# Fitting a Minibinder to Cyclic Pyranopterin Monophosphate Synthase

A surface that mixes hydrophobic and positively charged side chains poses a chemical problem: a binder must shield the nonpolar groups from water without burying the charges unpaired. The site considered here, on the bacterial enzyme cyclic pyranopterin monophosphate synthase, was such a surface.

Target sequence: MVDVSAKAVTAREATARGRVVMQPETLALIVEGRVPKGDVLATARLAGIMAAKRTSDLIPLCHPLPLTGIEVTLTPSDGAVDIEATVRTTAQTGVEMEALTAVSVAALTVYDMCKAAERTMRIEAVRLVAKSGGASGDYRADE

Starting binder, a helical design of 64 residues: MTDKEARRITLLQEARSNRAKVKLLREFRGDPDVIGNPTLRRTVRALIEENKEMHKRNLEEAAQ

This is the structural model for those sequences.
Amino acid sequence: MVDVSAKAVTAREATARGRVVMQPETLALIVEGRVPKGDVLATARLAGIMAAKRTSDLIPLCHPLPLTGIEVTLTPSDGAVDIEATVRTTAQTGVEMEALTAVSVAALTVYDMCKAAERTMRIEAVRLVAKSGGASGDYRADE
Amino acid sequence: MTDKEARRITLLQEARSNRAKVKLLREFRGDPDVIGNPTLRRTVRALIEENKEMHKRNLEEAAQ
């Protein structure tokens, strides 16, 4: 656990992305609301939000942070569900791990709910795409 | 340990998991990111009810 007692409390934001690659038939089940376990996109969104808030329980060296905003979006696209999470805090350290964890757990939830239809789904491209705040300045990937 | 005893232990473990999940989901039912979103409220409520039903079924089966 990093000692943050000397760092300023600032507004901090991080955005992560990932995707779940699947067959068109599986994607159609999601979009048409025909997955037996329930509403895939809503359930995965909830799971991502829950995961962001529980990141310090999962990642041993992460600090518990008072999150002030969490947005998780899941968007069907060509052969995939694209996932983006943006997390905000006012704290002494950033929320990169919270955003990454939200995307990862949302992706796992999509996989879990749809695995009876397709066992060959791939969780891909989980990555940080932007951050702001903090002493090291802002970061933004091209995508 | 017999097959029946092993199955009973498994069912009781699943029932404990269902109860723990309901407790966690109830905490999120009051969460600001959930309260303001009707779809997420419905999702949390549905998951709570599903886990309560699974808890009941697992206990009933373990008693057989």

The site centered on a target helix carrying A42, T43, R45, L46, I49, M50 and K53, with target K37 in a nearby loop. Below, target residues are always labelled as such, and all others belong to the binder. All structures, and all judgments that binding rose, fell or held steady, came from computation rather than measurement. Each trial modified the best design so far, the incumbent, and was compared with it.

## Trial 1: N37W

Tryptophan replaced N37, a loop residue that grazed target R45. The mutation was expected to reduce affinity and was dropped. No reliable bound arrangement emerged, although a bulky ring may have been hard to fit beside the arginine.

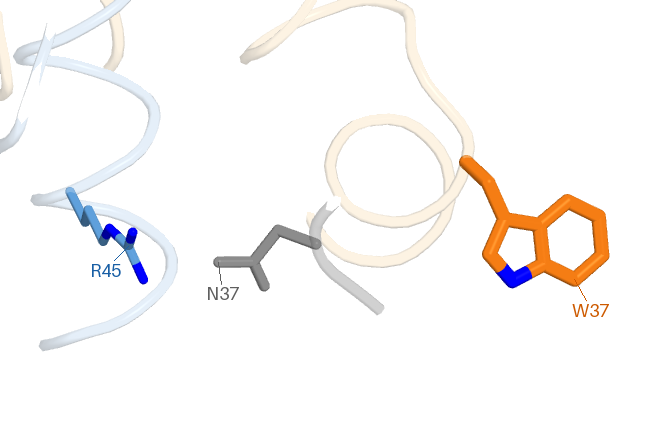
N37W overlaid on the incumbent's pose near target R45, with the old side chain gray, the new one orange and the target residue blue. Here and below, any dashes link polar atoms that lie close in one sampled model; some don't hold up in repeat predictions, and the text doesn't count them.

## Trial 2: L25F

In helix 1, L25 rested against target M50 and was changed to phenylalanine. Predicted affinity stayed about level, so leucine remained. The ring also lay against target M50, suggesting that either hydrophobic side chain could supply this contact.

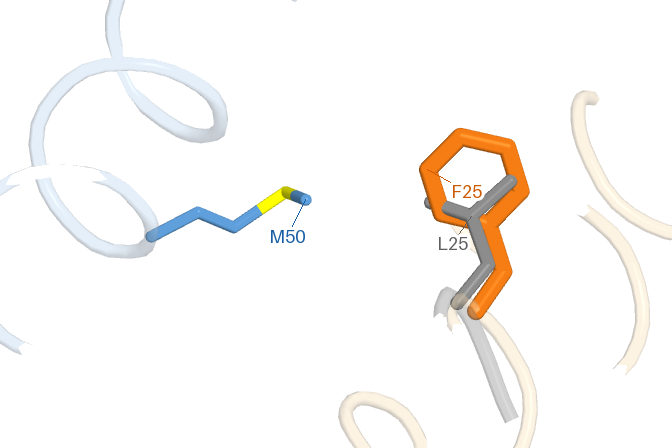
L25F beside target M50.

## Trial 3: A6I, F28W and T43L

In helix 1, A6 had no lasting target contact, while F28 lay against target M50 and K53. T43, in helix 3, brushed target A42, T43 and L46. Enlarging all three was expected to reduce affinity, and the incumbent stayed. The complex could not be modelled with confidence, and no single mutation could be blamed.

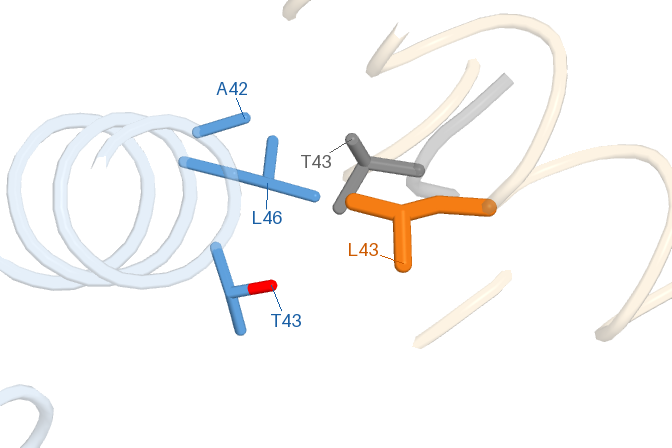
T43L with target A42, T43 and L46.

## Trial 4: F28V, V34F and T43I

Valine replaced the ring that covered target M50 and K53, phenylalanine replaced helix 2's V34 near target L46, and isoleucine replaced the lightly engaged T43. Lower affinity was predicted, and the set was discarded. The variant's placement was uncertain; lost aromatic surface and crowding near target L46 were both possible causes.

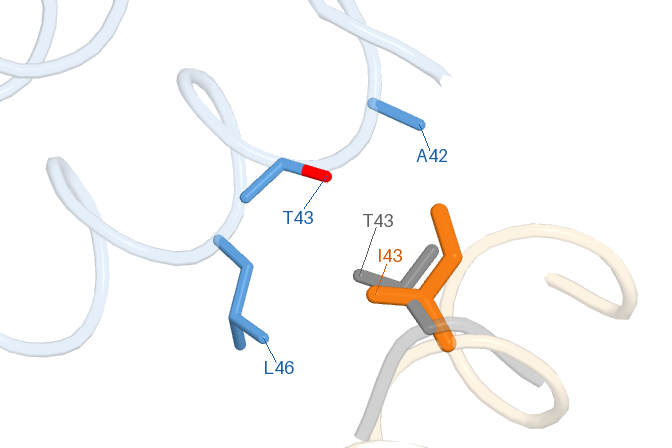
T43I with target A42, T43 and L46.

## Trial 5: L24K, D31Q and N37I

Before mutation, L24 in helix 1 contacted target M50, the loop residue D31 formed a salt bridge with target K53, and N37 skimmed target R45. The combination was expected to reduce affinity and was rejected. It gave no dependable structure, but adding a positive charge and removing a negative one plausibly suited this basic site poorly.

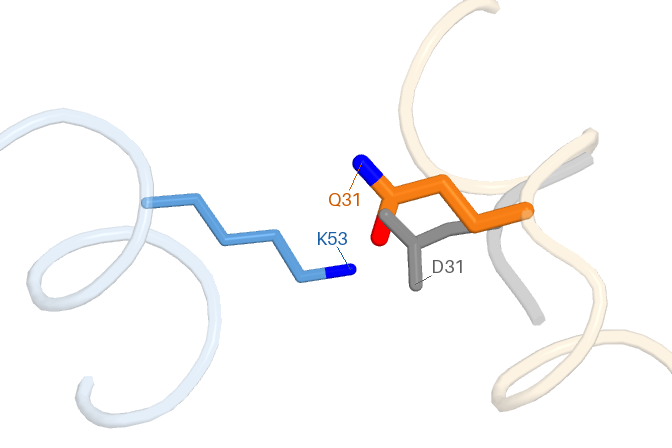
D31Q overlaid on the incumbent's pose, with target K53.

## Trial 6: F28L, N37Q and L40M

This trial altered F28 over target M50 and K53, N37 near target R45, and helix 3's L40, which leaned on target R45 and L46. Expected affinity fell, leaving the incumbent in place. Each residue had kept its polar or nonpolar character, so shape may have mattered, but there was no trustworthy model to check.

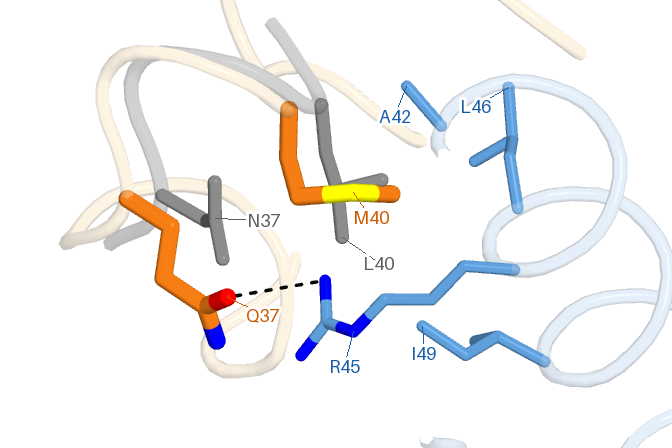
L40M and N37Q with target A42, R45, L46 and I49.

## Trial 7: N37L

N37, at the fringe of target R45, became leucine, which is similar in size but nonpolar. This was expected to reduce affinity and was not kept. The binding geometry was unresolved, but together with N37W the result suggested that hydrophobic groups fitted this loop position poorly.

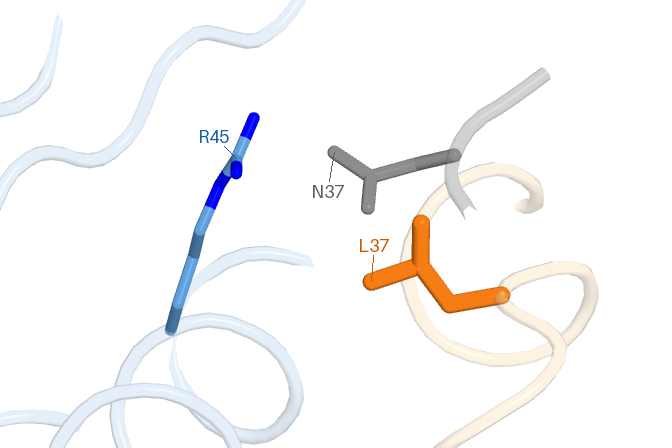
N37L overlaid on the incumbent's pose, with target R45.

## Trial 8: T43H

Histidine took the place of T43, which lightly met target A42, T43 and L46. The prediction was for weaker binding, so threonine stayed. No convincing complex was obtained; the ring may have needed more room than the facing helices allowed.

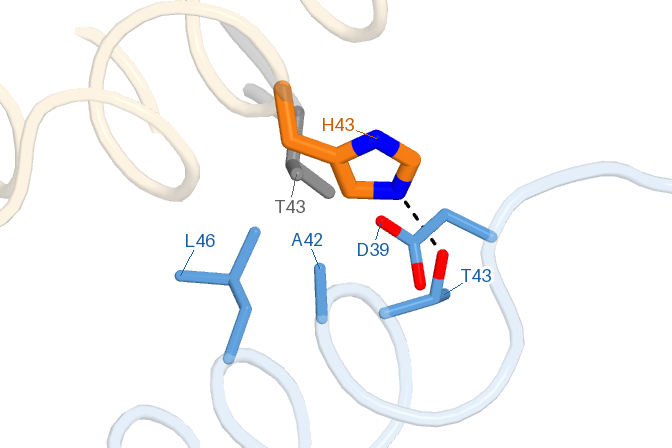
T43H with target D39, A42, T43 and L46.

## Trial 9: L47M

L47 in helix 3 made glancing contact with target T43 and L46. Its replacement by methionine was expected to reduce affinity, and leucine was retained. With the variant's position on the target uncertain, contacts could not explain the loss.

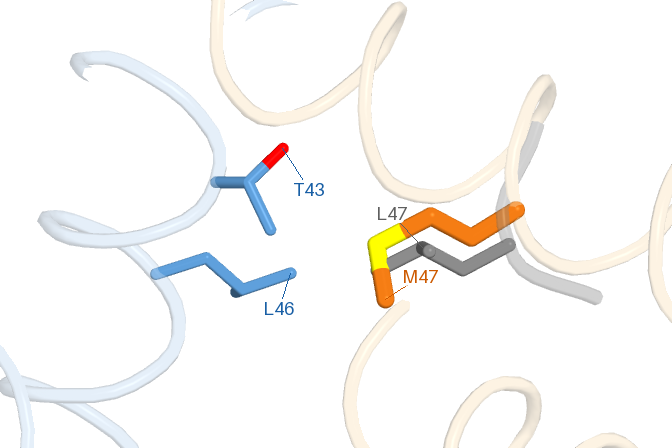
L47M with target T43 and L46.

## Trial 10: F28W

F28, lying against target M50 and K53, was mutated to tryptophan alone. The change was expected to enhance affinity greatly, and the variant became the incumbent.

W28 packed against target L46 and M50. D31 shifted its packing from target K53 to target M50 while keeping its salt bridge, and L24 lost contact with target M50. The larger indole probably covered the hydrophobic patch more fully. Trial 3 had included the same mutation, so A6I, T43L or both had apparently masked its benefit.

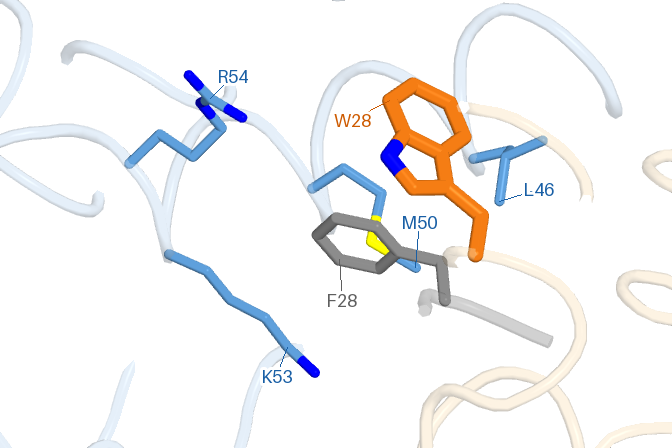
F28W with target L46, M50, K53 and R54.

## Trial 11: N37D

Aspartate replaced N37, still only marginally in touch with target R45. Enhanced affinity was expected, and D37 joined W28 in the incumbent. The new carboxylate formed a salt bridge with target R45. Aspartate adds charge with little change in shape, which likely explained why it helped where tryptophan and leucine had not.

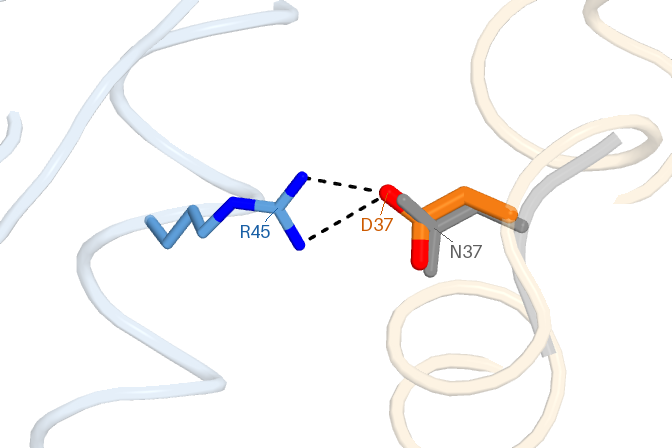
N37D beside target R45.

## Trial 12: L40Y

L40, seated against target R45 and L46, became tyrosine. A large drop in affinity was predicted, and the mutation was rejected. Y40 hydrogen-bonded to target R45 and packed against target R45, L46 and I49. However, the D37 salt bridge disappeared, as did the contacts of T43 with target A42 and V44 with target L46. The larger residue seemed to gain its contacts at its neighbors' expense.

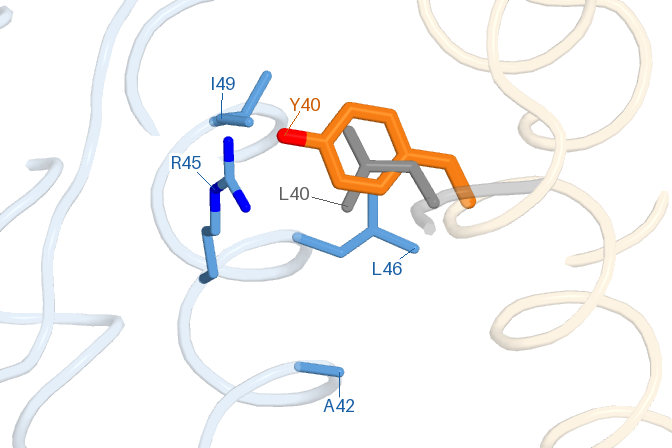
L40Y with target A42, R45, L46 and I49.

## Trial 13: D33Q, L40D and E50W

D33 in helix 2 had paired with target K53, L40 had covered target R45 and L46, and E50 in helix 3 had just reached target K37. Mutating them together was expected to reduce affinity, so none was kept.

Q33 met target I49, W50 met target K37, and D40 formed a salt bridge with target R45 while touching target L46. V34 gained packing on target L46, but V44 lost it, and T43 left target A42. The gains perhaps failed to repay the missing D33 salt bridge and looser helix 3 packing.

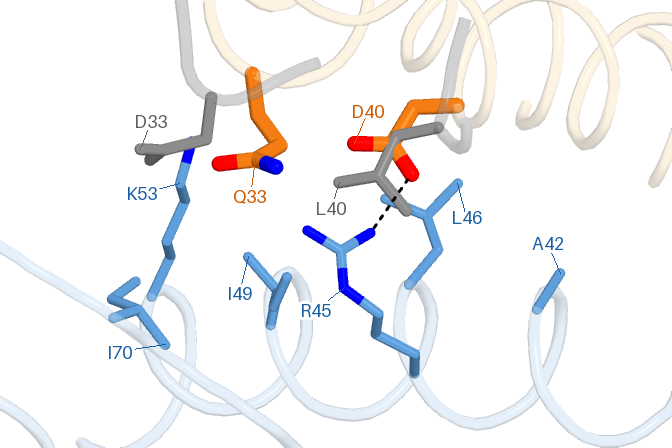
D33Q and L40D with target A42, R45, L46, I49, K53 and I70.

## Trial 14: G30S

Serine replaced G30, which sat at the end of helix 1 without a persistent target contact. Affinity was expected to be essentially unchanged, and glycine stayed. Serine likewise found no partner on the target, consistent with the neutral result.

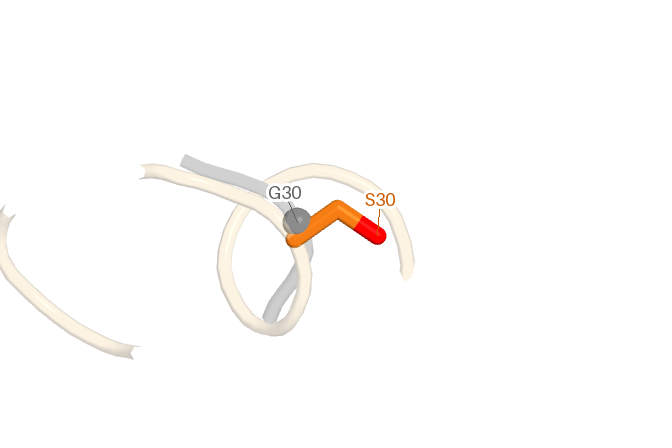
G30S, with no target residue close enough to draw.

## Trial 15: D31N

D31, which touched target M50 and formed a salt bridge with target K53, became its neutral counterpart, asparagine. This was expected to reduce affinity sharply and was discarded. N31 made only a hydrogen bond to target K53, and W28 shifted from target L46 to target I49. Since size hardly changed, the lost charge was the likely cause.

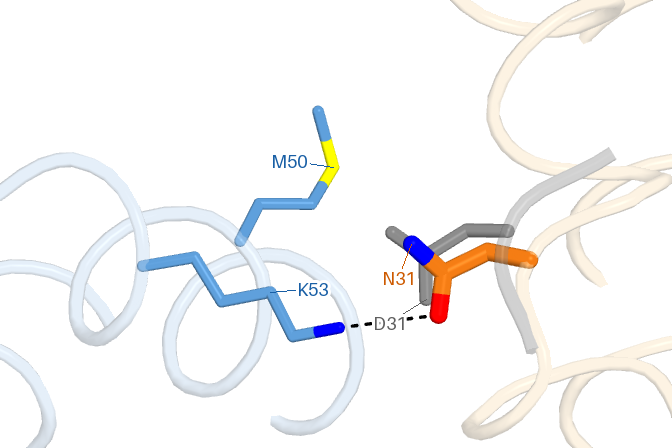
D31N with target M50 and K53.

## Trial 16: Q13A, T39E and E50Q

Q13 in helix 1 had no stable target contact. In helix 3, T39 brushed target A42 and R45, and E50 grazed target K37. The three mutations were expected to enhance affinity, and all entered the incumbent.

E39 packed against target A42 and formed a salt bridge with target R45, Q50 hydrogen-bonded to the backbone of target K37, and A13 remained unengaged. Either new polar interaction could have contributed, but the mutations were not tested separately.

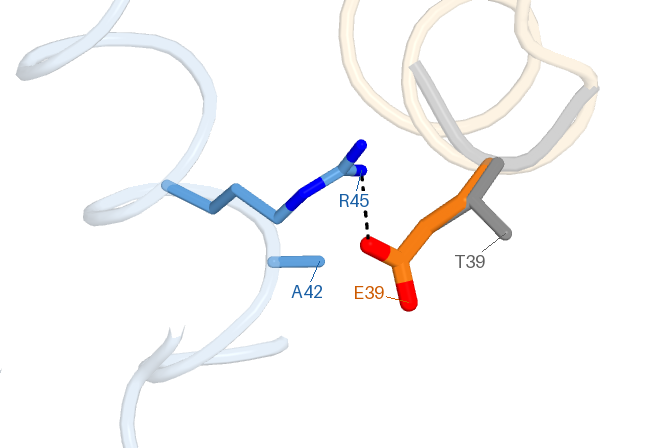
T39E with target A42 and R45.

## Trial 17: V34A

V34, in faint contact with target L46 and M50, was shortened to alanine. Predicted affinity fell steeply, so valine stayed. A34 had no steady target contact, and packing was lost between D31 and target M50, D33 and target K53, and T43 and target T43. Meanwhile L24 reached target M50, and W28 and L40 reached target I49. This broad rearrangement suggested that valine had braced the surrounding interface.

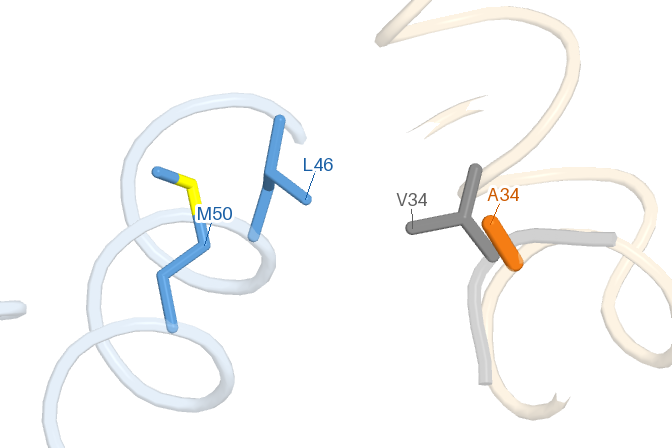
V34A with target L46 and M50.

## Trial 18: R7K, A20R and I35V

R7 and A20 in helix 1 and I35 in helix 2 all lacked sustained target contact. Their mutation was expected to leave affinity much the same, and the incumbent was retained. The replacements also stayed out of the interface, which probably explained the tolerance.

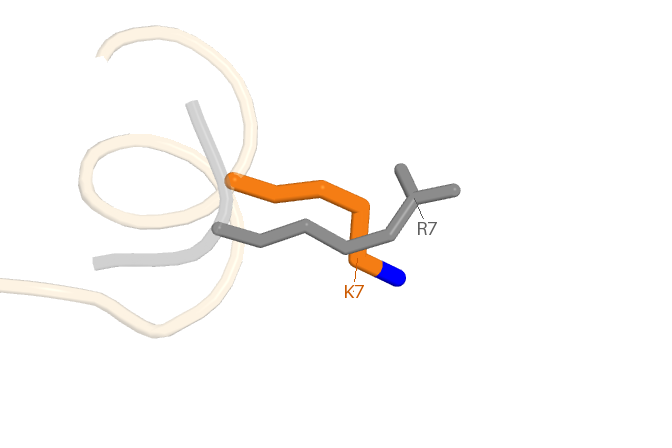
R7K, with no target residue within drawing range.

## Trial 19: D31T, L40W and Q50E

These mutations altered D31 at target M50 and K53, L40 at target R45 and L46, and Q50 at the backbone of target K37. Together they were expected to reduce affinity severely and were rejected. No reliable complex was modelled. Removing the D31 charge and enlarging L40 echoed trials 15 and 12, though each mutation's share remained unknown.

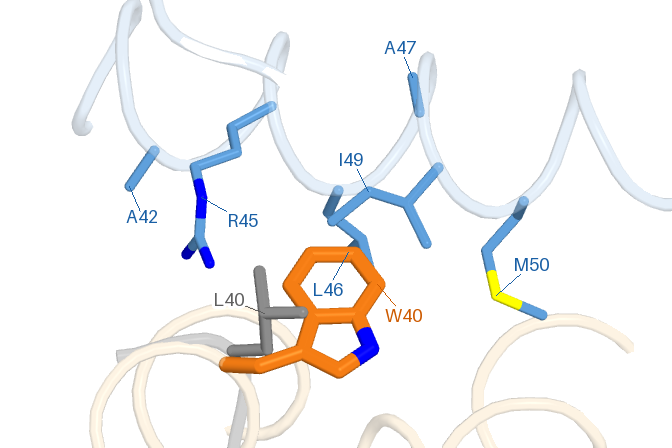
L40W overlaid on the incumbent's pose, with target A42, R45, L46, A47, I49 and M50.

## What the target wants from a binder

The best design overall came from trial 16 and carried Q13A, F28W, N37D, T39E and E50Q. Its interface was modelled with confidence, and its predicted affinity was far above that of the start.

Final sequence: MTDKEARRITLLAEARSNRAKVKLLREWRGDPDVIGDPELRRTVRALIEQNKEMHKRNLEEAAQ

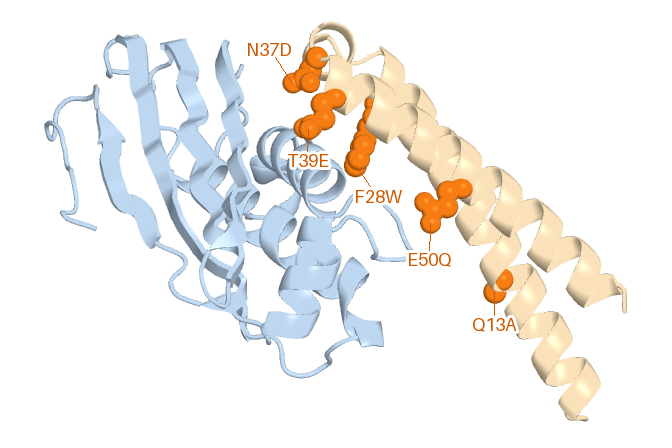
The final complex, with the target pale blue, the binder pale orange and side chains that differ from the start as orange spheres.

The predictions favored a hydrophobic center flanked by acidic residues. In the center, tryptophan at 28 covered target L46 and M50, while L40 and V44 also met target L46, with V34 as apparent support. The small T43 and the branched L47 fitted against the target helix around its own T43.

On the flanks, the favored design placed D31 and D33 against target K53, and D37 and E39 against target R45. A neutral amide at 50 reached the backbone of target K37. The evidence for negative charge was clearest at 31 and 37, where single mutations isolated it.

The predictions disfavored neutralizing D31, shrinking V34, placing hydrophobic residues at 37 or rings at 40 and 43, and exchanging L47 for methionine. They also warned against choosing a side chain for its own contacts alone, since it could displace its neighbors' salt bridges and packing.